Engineer: The target is the Lj965 prophage protein from Treponema: MVYNINMSGNLSKEEIEYLLNLEKNCKSSQKYIFPSLGGKIEIELSSTDKKEDFLLDVWRSHIDLTRTKFQNRARNTIPILRLDINSAPHKNPDGVQLGGTHFHIYREGYGDKFAYPLPDEFADCKSPGEFLEKFMDYCHIIKKPIIEEDLFV

The starting minibinder is: SRRERAIEELGRELRPVMARARRRSGRRLTEADLDRAVSLAREDDSDAENYFFQNGLLDALSEDDERAFRERLRAIDER

Here is the predicted structure of the unmutated complex.
Amino acid sequence: MVYNINMSGNLSKEEIEYLLNLEKNCKSSQKYIFPSLGGKIEIELSSTDKKEDFLLDVWRSHIDLTRTKFQNRARNTIPILRLDINSAPHKNPDGVQLGGTHFHIYREGYGDKFAYPLPDEFADCKSPGEFLEKFMDYCHIIKKPIIEEDLFV
Amino acid sequence: SRRERAIEELGRELRPVMARARRRSGRRLTEADLDRAVSLAREDDSDAENYFFQNGLLDALSEDDERAFRERLRAIDER
């Protein structure tokens, strides 16, 4: 069952910094397939000390293969980071407007509602695979999942 | 306003889409979920899209239903 993010309770600034900075490792050695014709995969991660669980979500649009969402969830429910590519434009709670490609970072009191321009690490990315690789680096995923391209890409 | 009417029309148009997605995915999306998504779209369609994403609606849509969903959100945003 997918939960509404607002049901997770609020994380303090200190908790968010802790969760964002944890090194994360893919739990499984299985191979995953990057969605080719639309869909979502959810990849289980744990912190190196095994005290925290995370998910890596990878979603691709059925109708536009450049339209993707990559998300890291802490404690299997709380979106702490999300990269939206070619999605709906976003307006922050303070009125700042962003285009369809933007980066969400959890903010105490606001959940995942604040977005920012893409960090500079993404400036040279051209493909969904390159964006995903940089997103995993940004999440501090050290033991990365094996994600293969779909034959129909 | 035209935006408010477009949002109300989105709510009516999405009910069959949500019903199809629920049957296909087995996820239990309710009328309250639709009402919340419509309420979020009044402020920002990115928030409505995110609600559907977090609740598994986007990954349960057929190609045709995703296209319809995107076209309606874009129409609201352009107003």

Analyst: All structures and binding changes here are computed predictions, not lab measurements.

Engineer: Is the L58R variant predicted to outperform the starting design at binding?

Analyst: No, it underperforms by a wide margin. The binder's loop residue Leu58 rests against target Trp59, and with arginine there, no reliable complex emerges. That aromatic surface probably suits a compact hydrophobic side chain better than a long, charged one. The starting design remains the parent.

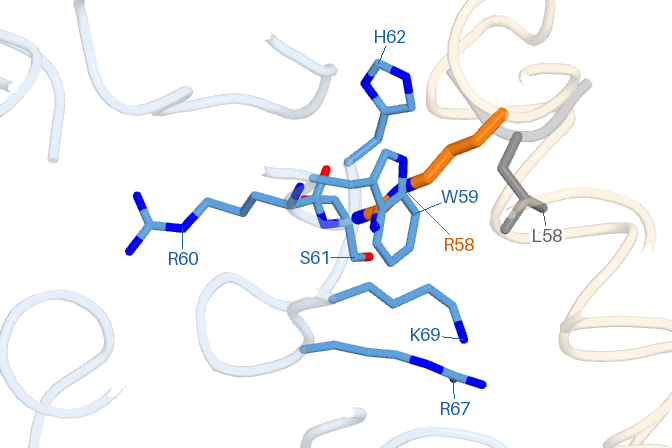
L58R is overlaid on the parent's pose near target Trp59, Arg67 and Lys69, with the old side chain gray, the new one orange and target residues blue. Only one of the repeated predictions is pictured each time, with dashes for its possible hydrogen bonds; a bond that most other predictions lack is treated as absent in the text.

Engineer: Does R79A undermine what the parent already does well?

Analyst: No, predicted binding improves, and this becomes the parent. Neither arginine nor alanine makes a lasting target contact at the binder's C-terminus, so the contacts don't explain the gain.

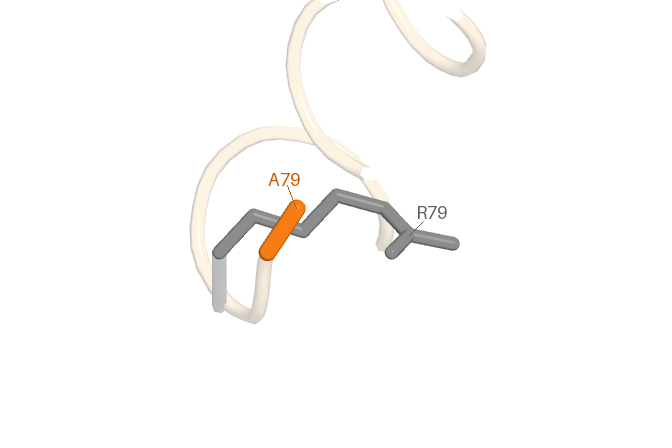
R79A is shown with no target residue close enough to draw.

Engineer: I'm deciding whether to order R70L. Should it bind better or worse than the parent?

Analyst: Neither, it's predicted to be about the same, so the parent stays. In binder helix 4, leucine keeps the packing against target Ile63 and Arg67. It removes a positive charge near that arginine but gives up a salt bridge to target Asp64, and the effects may cancel. Binder Leu58 also loses contact with target Lys69.

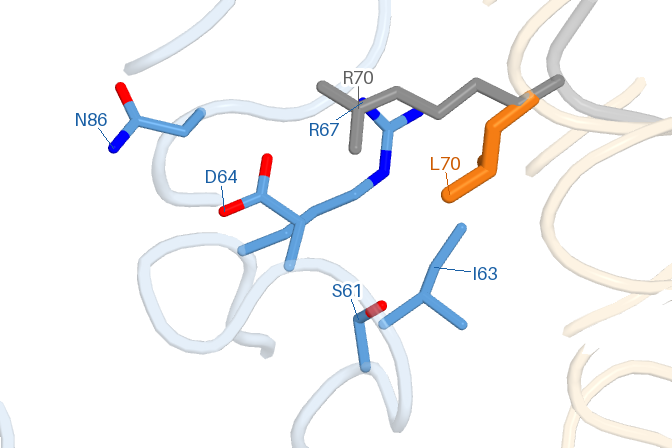
R70L is shown near target Ile63, Asp64 and Arg67.

Engineer: Does F53D+L61N outperform the parent?

Analyst: No, it's predicted to underperform badly, with no dependable binding pose. Phe53, in binder helix 3, nestles among target Lys40, Trp59, Lys69, Gln71 and Arg82, while the binder's loop residue Leu61 only grazes target His62. Losing the aromatic ring is the likelier cause, though the pair doesn't isolate it.

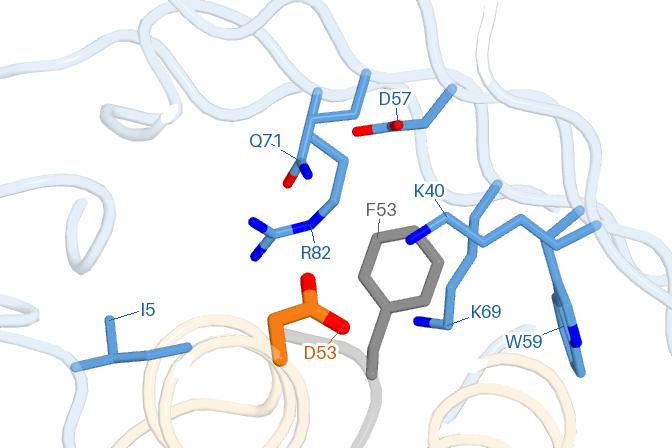
F53D is overlaid on the parent's pose near target Trp59, Lys69, Gln71 and Arg82.

Engineer: Does L58Y undermine the parent's fit?

Analyst: Yes, predicted binding falls sharply. Binder Leu58 lies against target Trp59 and Lys69, but the tyrosine variant can't be placed with confidence. Since arginine also fails here, the site seems to need leucine's modest size as well as its nonpolar character.

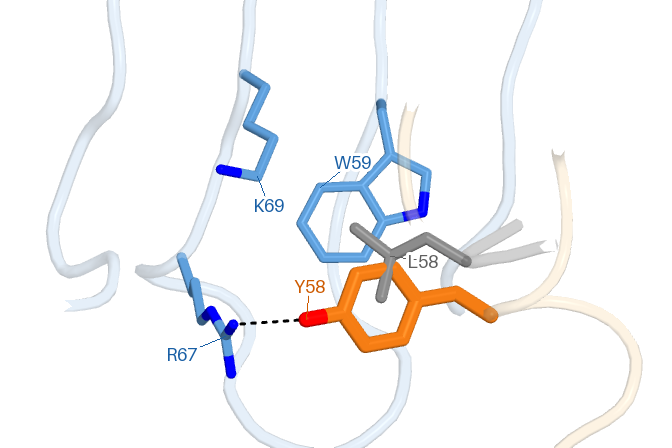
L58Y is shown near target Trp59, Arg67 and Lys69.

Engineer: Would D44S+D45A bind better or worse?

Analyst: Better; predicted binding improves, and both mutations carry forward. In a binder loop, Ser44 keeps aspartate's hydrogen bond to the target Lys91 backbone and adds one to target His90. Ala45, starting helix 3, drops faint contacts with target Ala88 and Pro89.

Elsewhere, binder Glu43 replaces binder Asp47 in a salt bridge to target Lys113. Binder Asn50 swaps a hydrogen bond to target Asp112 for one to Lys69 and settles against Arg82. Serine's small hydroxyl may suit the histidine, but neither mutation can take sole credit.

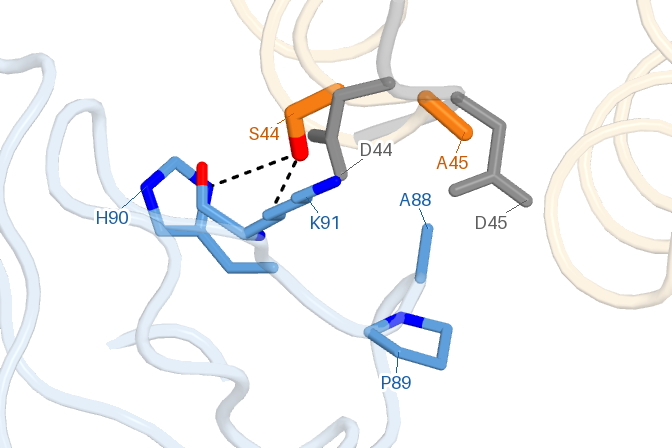
D44S+D45A is shown near target Ala88, Pro89, His90 and Lys91.

Engineer: Does D77E outperform this new parent?

Analyst: No, they perform alike in the prediction, so Asp77 stays. From binder helix 4, aspartate leans on target Pro89, while the longer glutamate keeps the charge and merely brushes it. That contact seems to tolerate loosening.

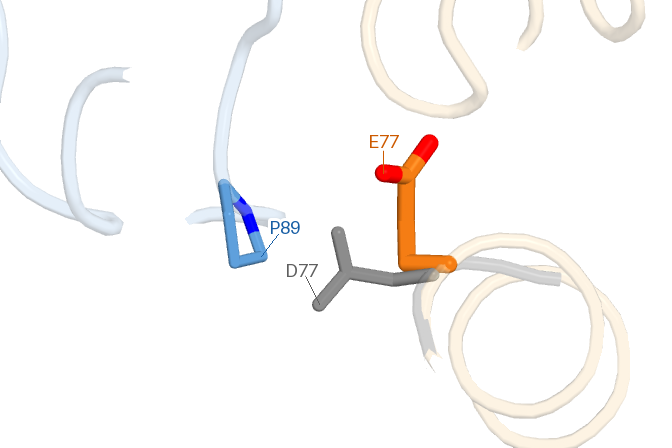
D77E is shown beside target Pro89.

Engineer: Does D47L undermine what the parent does well?

Analyst: Yes, severely, and no trustworthy pose is predicted. Asp47, in binder helix 3, only skims target His90 and Lys113, so direct contacts don't account for so large a loss. A negative charge near that lysine may still matter.

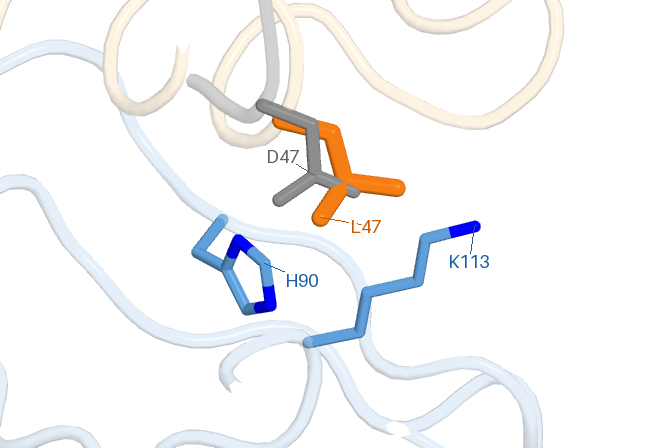
D47L is overlaid on the parent's pose near target His90 and Lys113.

Engineer: If I order D59Y, should I expect better or worse binding?

Analyst: Neither, modelled binding is about the same. The binder's loop residue Asp59 touches target Lys40. Tyrosine keeps that contact, adds a hydrogen bond to the lysine and reaches target Trp59. The extra contacts bring no clear benefit, so the parent stays.

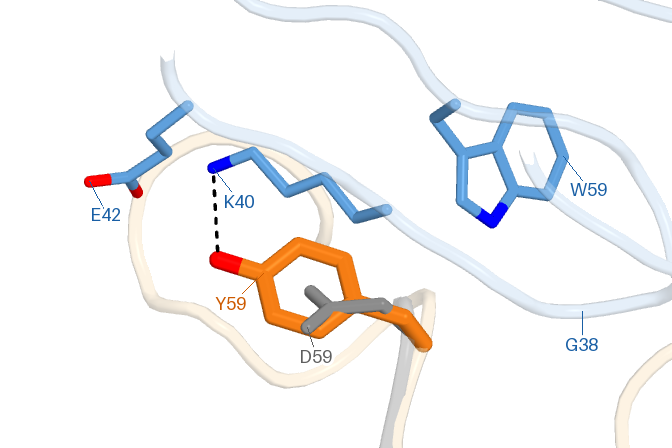
D59Y is shown near target Lys40 and Trp59.

Engineer: Does Q54R outperform the parent?

Analyst: No, it's predicted to underperform. Gln54, in binder helix 3, hydrogen-bonds to target Gln71 and sits against Pro79. Arginine keeps the proline contact but trades the hydrogen bond for a salt bridge to target Asp112. Binder Ser46, Glu63 and Glu66 also lose contacts, and the new charge pair apparently doesn't compensate.

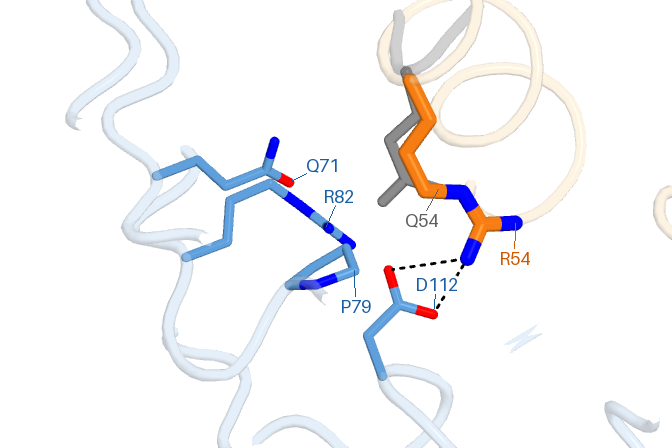
Q54R is shown near target Gln71, Pro79 and Asp112.

Engineer: Does Q54L+L73A undermine the parent?

Analyst: Yes, predicted binding weakens. Binder Leu54 still meets target Pro79, but its side chain can't hydrogen-bond to Gln71. In helix 4, Ala73 loses leucine's light touch on target Ala88, and binder Glu43 and Ser46 lose polar contacts. Both replacements of Gln54 sacrifice the Gln71 bond, which suggests it matters, although L73A could contribute here.

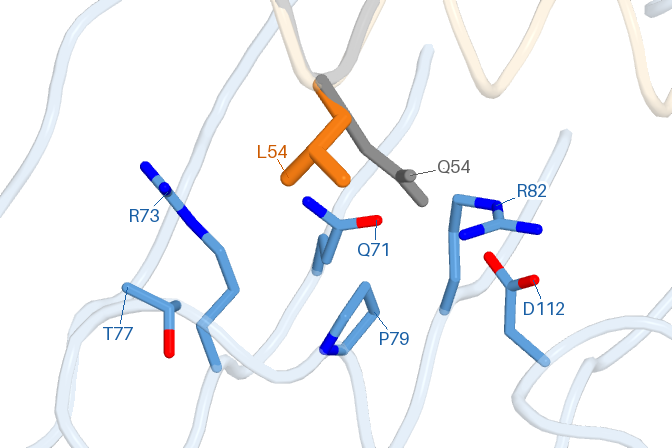
Q54L is shown near target Gln71, Pro79 and Arg82.

Engineer: Would L40M bind better or worse?

Analyst: Far worse; the prediction yields no convincing complex. Leu40, in binder helix 2, hardly reaches target Lys113, so its contacts leave this unexplained. It might help hold the binder's own helices in place.

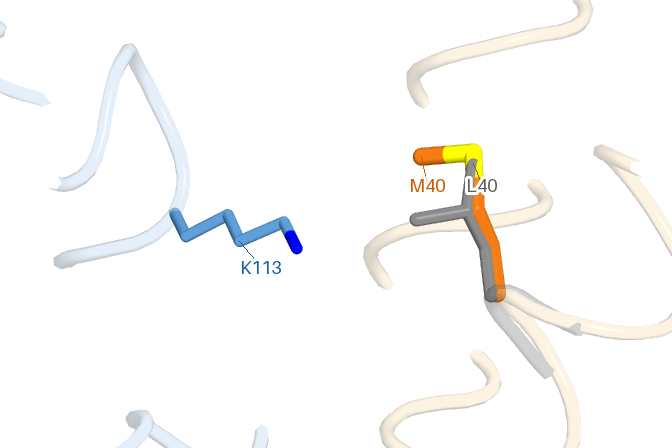
L40M is overlaid on the parent's pose near target Lys113.

Engineer: Does R70L outperform the parent now that it carries D44S+D45A?

Analyst: Yes, it's predicted to outperform, and it becomes the parent. Leucine again removes both the salt bridge to target Asp64 and the like charge beside target Arg67, but now it packs against Ala88 as well as Arg67.

Binder Ser46 and Glu49 gain hydrogen bonds to the target backbone at Pro89 and Ala88, respectively. Against that, binder Asn50 loses its bond to target Lys69, and binder Arg3 nears the like-charged target Lys91. A closer fit along the Ala88 loop may explain why a previously neutral mutation helps in this background.

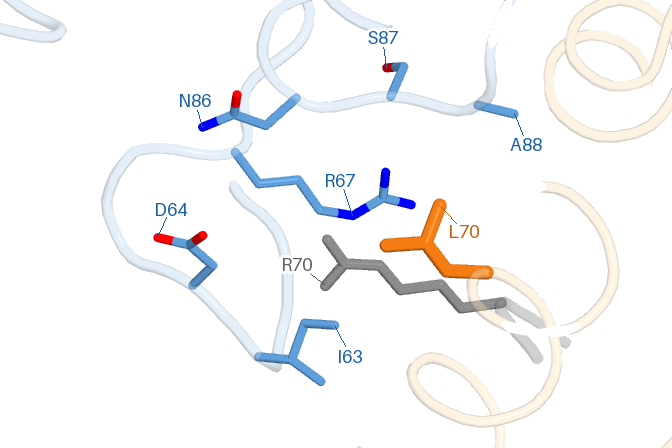
R70L is shown near target Asp64, Arg67 and Ala88.

Engineer: Does L70S+D77L undermine that parent?

Analyst: Yes, predicted binding drops steeply and the pose shifts. Binder Ser70 hydrogen-bonds to target Arg67 but loses leucine's packing there and on Ala88. Binder Leu77 touches target Pro89, as aspartate does. Binder Leu61 also loses its backbone bond to target His62, and binder Glu66 leaves target Trp59. Lost bulk at position 70 is a plausible cause, since arginine and leucine both supply it, but D77L may share the blame.

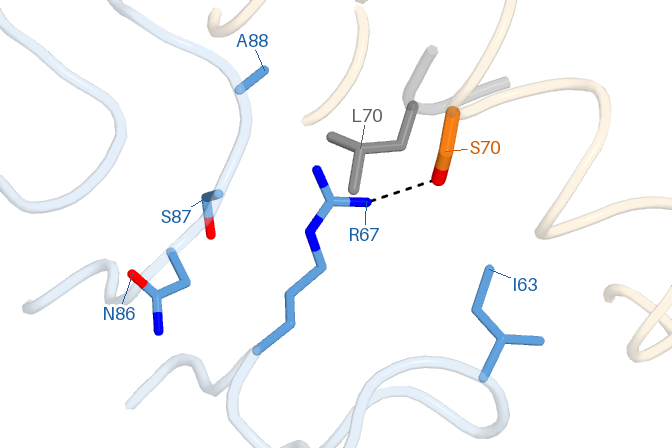
L70S is shown near target Ile63, Arg67 and Ala88.

Engineer: I'm considering F53Y. Is it expected to bind better or worse?

Analyst: Neither, it's about the same, so the binder keeps Phe53. Both rings contact target Trp59, Lys69, Gln71 and Arg82. The ring appears to do the work, with the hydroxyl simply tolerated.

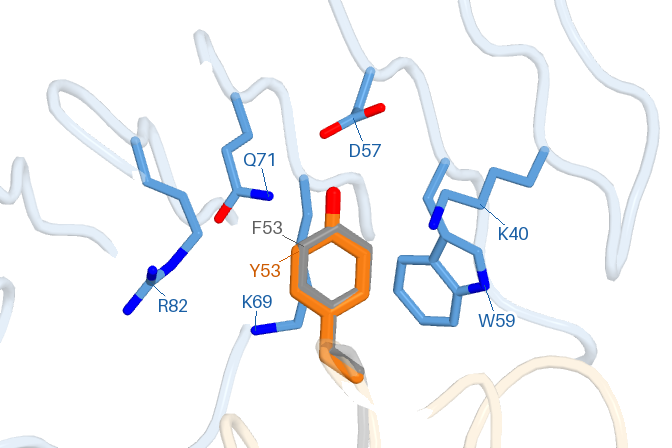
F53Y is shown among target Trp59, Lys69, Gln71 and Arg82.

Engineer: Does N50E outperform the parent?

Analyst: No, it underperforms heavily, in a different predicted pose. Asn50, in binder helix 3, hydrogen-bonds to target Arg82 and Asp112. Glutamate instead forms salt bridges with target Arg67 and Lys69, the partners of binder Glu49 in the parent. A neutral amide can bond to both a positive and a negative residue, whereas an acid is probably repelled by Asp112 and drawn toward the basic patch.

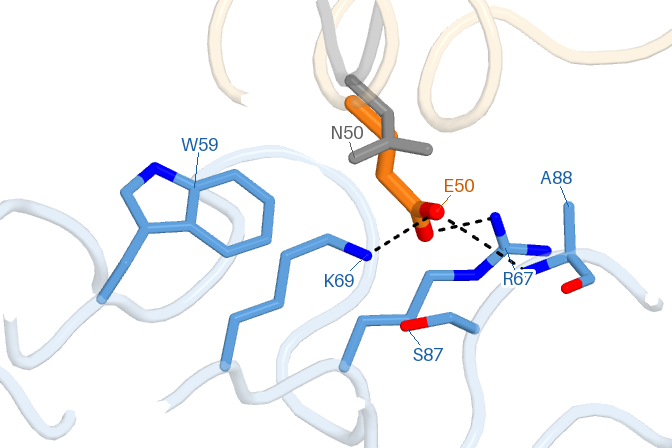
N50E is shown near target Trp59, Arg67 and Lys69, with the parent overlaid on the variant's pose.

Engineer: Does E43T+R74Y undermine what the parent does well?

Analyst: No, it keeps pace in the prediction, though it isn't carried forward. In binder helix 2, Thr43 gives up the salt bridge to target Lys113 and just brushes Lys91. In helix 4, Tyr74 bonds to the target backbone at Ser87 instead of Asn86, keeps the Pro89 contact and adds Ala88. The changes may offset each other, or both may be minor.

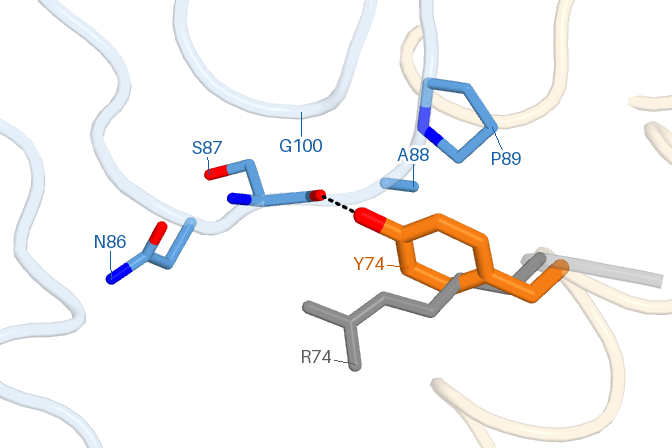
R74Y is shown near target Asn86, Ser87, Ala88 and Pro89.

Engineer: Would R67M bind better or worse?

Analyst: Neither, computed binding is similar, and the parent stays. The binder's own Arg67, in helix 4, rests on target Ile63, and methionine does likewise. That contact probably uses the side chain's nonpolar length rather than its charge.

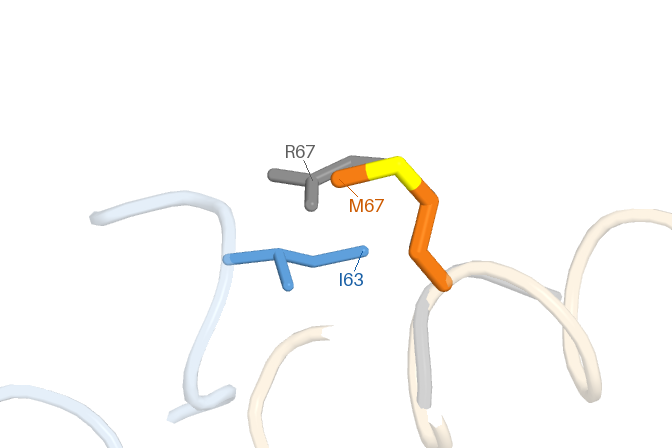
R67M is shown beside target Ile63.

Engineer: Does S44Q+S46Q outperform the parent?

Analyst: No, it's predicted to underperform, and the pose shifts. Binder Gln44 holds on to target Lys91 but loses the hydrogen bond to His90. In helix 3, Gln46 keeps its own His90 bond and reaches target Asp84 and His102, yet forfeits serine's bonds to the Pro89 backbone. Binder Glu43 and Glu49 lose polar contacts too. Longer side chains may crowd this target loop, though the pair doesn't separate their effects.

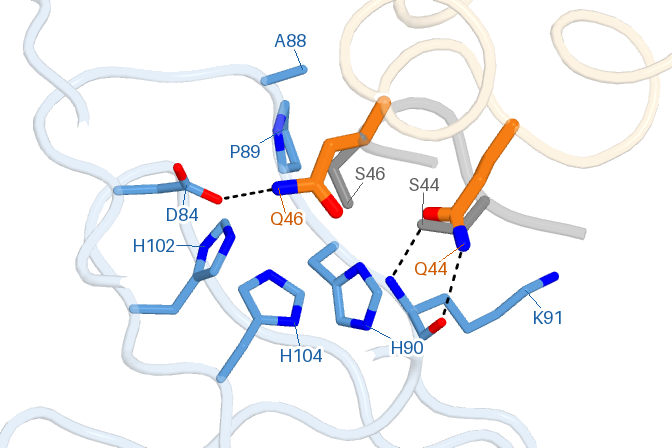
S44Q+S46Q is shown near target Asp84, Pro89, His90, Lys91 and His102.

Engineer: Which design is best overall?

Analyst: The one carrying D44S+D45A+R70L+R79A, which has a confidently modelled interface and is predicted to bind far better than the start. Its sequence is: SRRERAIEELGRELRPVMARARRRSGRRLTEADLDRAVSLARESASDAENYFFQNGLLDALSEDDERAFLERLRAIDEA

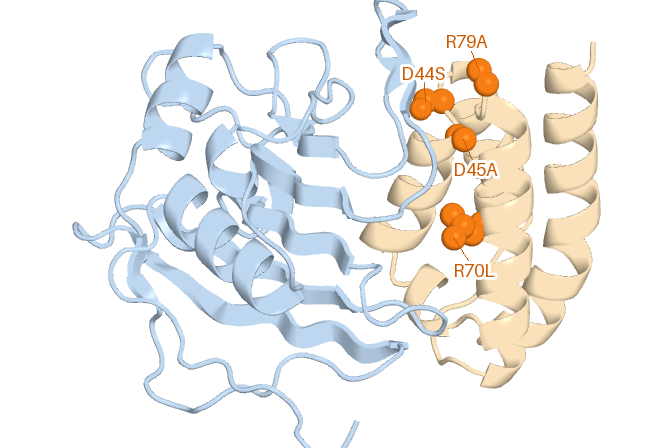
The final complex shows the target in pale blue and the binder in pale orange, with side chains changed by D44S+D45A+R70L+R79A as orange spheres.

Engineer: What does this target want from a binder?

Analyst: The predictions favor an aromatic ring at binder position 53 and leucine at 58, both against target Trp59 and Lys69. Beside them, they favor neutral amides, with Asn50 bonding to target Arg82 and Asp112, and Gln54 to target Gln71. Small serines at 44 and 46 appear to suit the target stretch from Ala88 to Lys91. Leucine at 70 fits against target Arg67 and Ala88, with its benefit seen once D44S+D45A is present.

Binder Glu49 and Glu66 both form salt bridges to target Arg67, though no variant tests them. The predictions also favor Leu40, Asp47 and Ala79 in the binder despite little or no target contact, while positions 43, 59, 67 and 74 accept the replacements tried.

They disfavor arginine or tyrosine at 58, an acid at 50 and losing the amide at 54. With less certainty, because the mutations come in pairs, they also disfavor an acid at 53, a small polar residue at 70 and longer side chains at 44 and 46.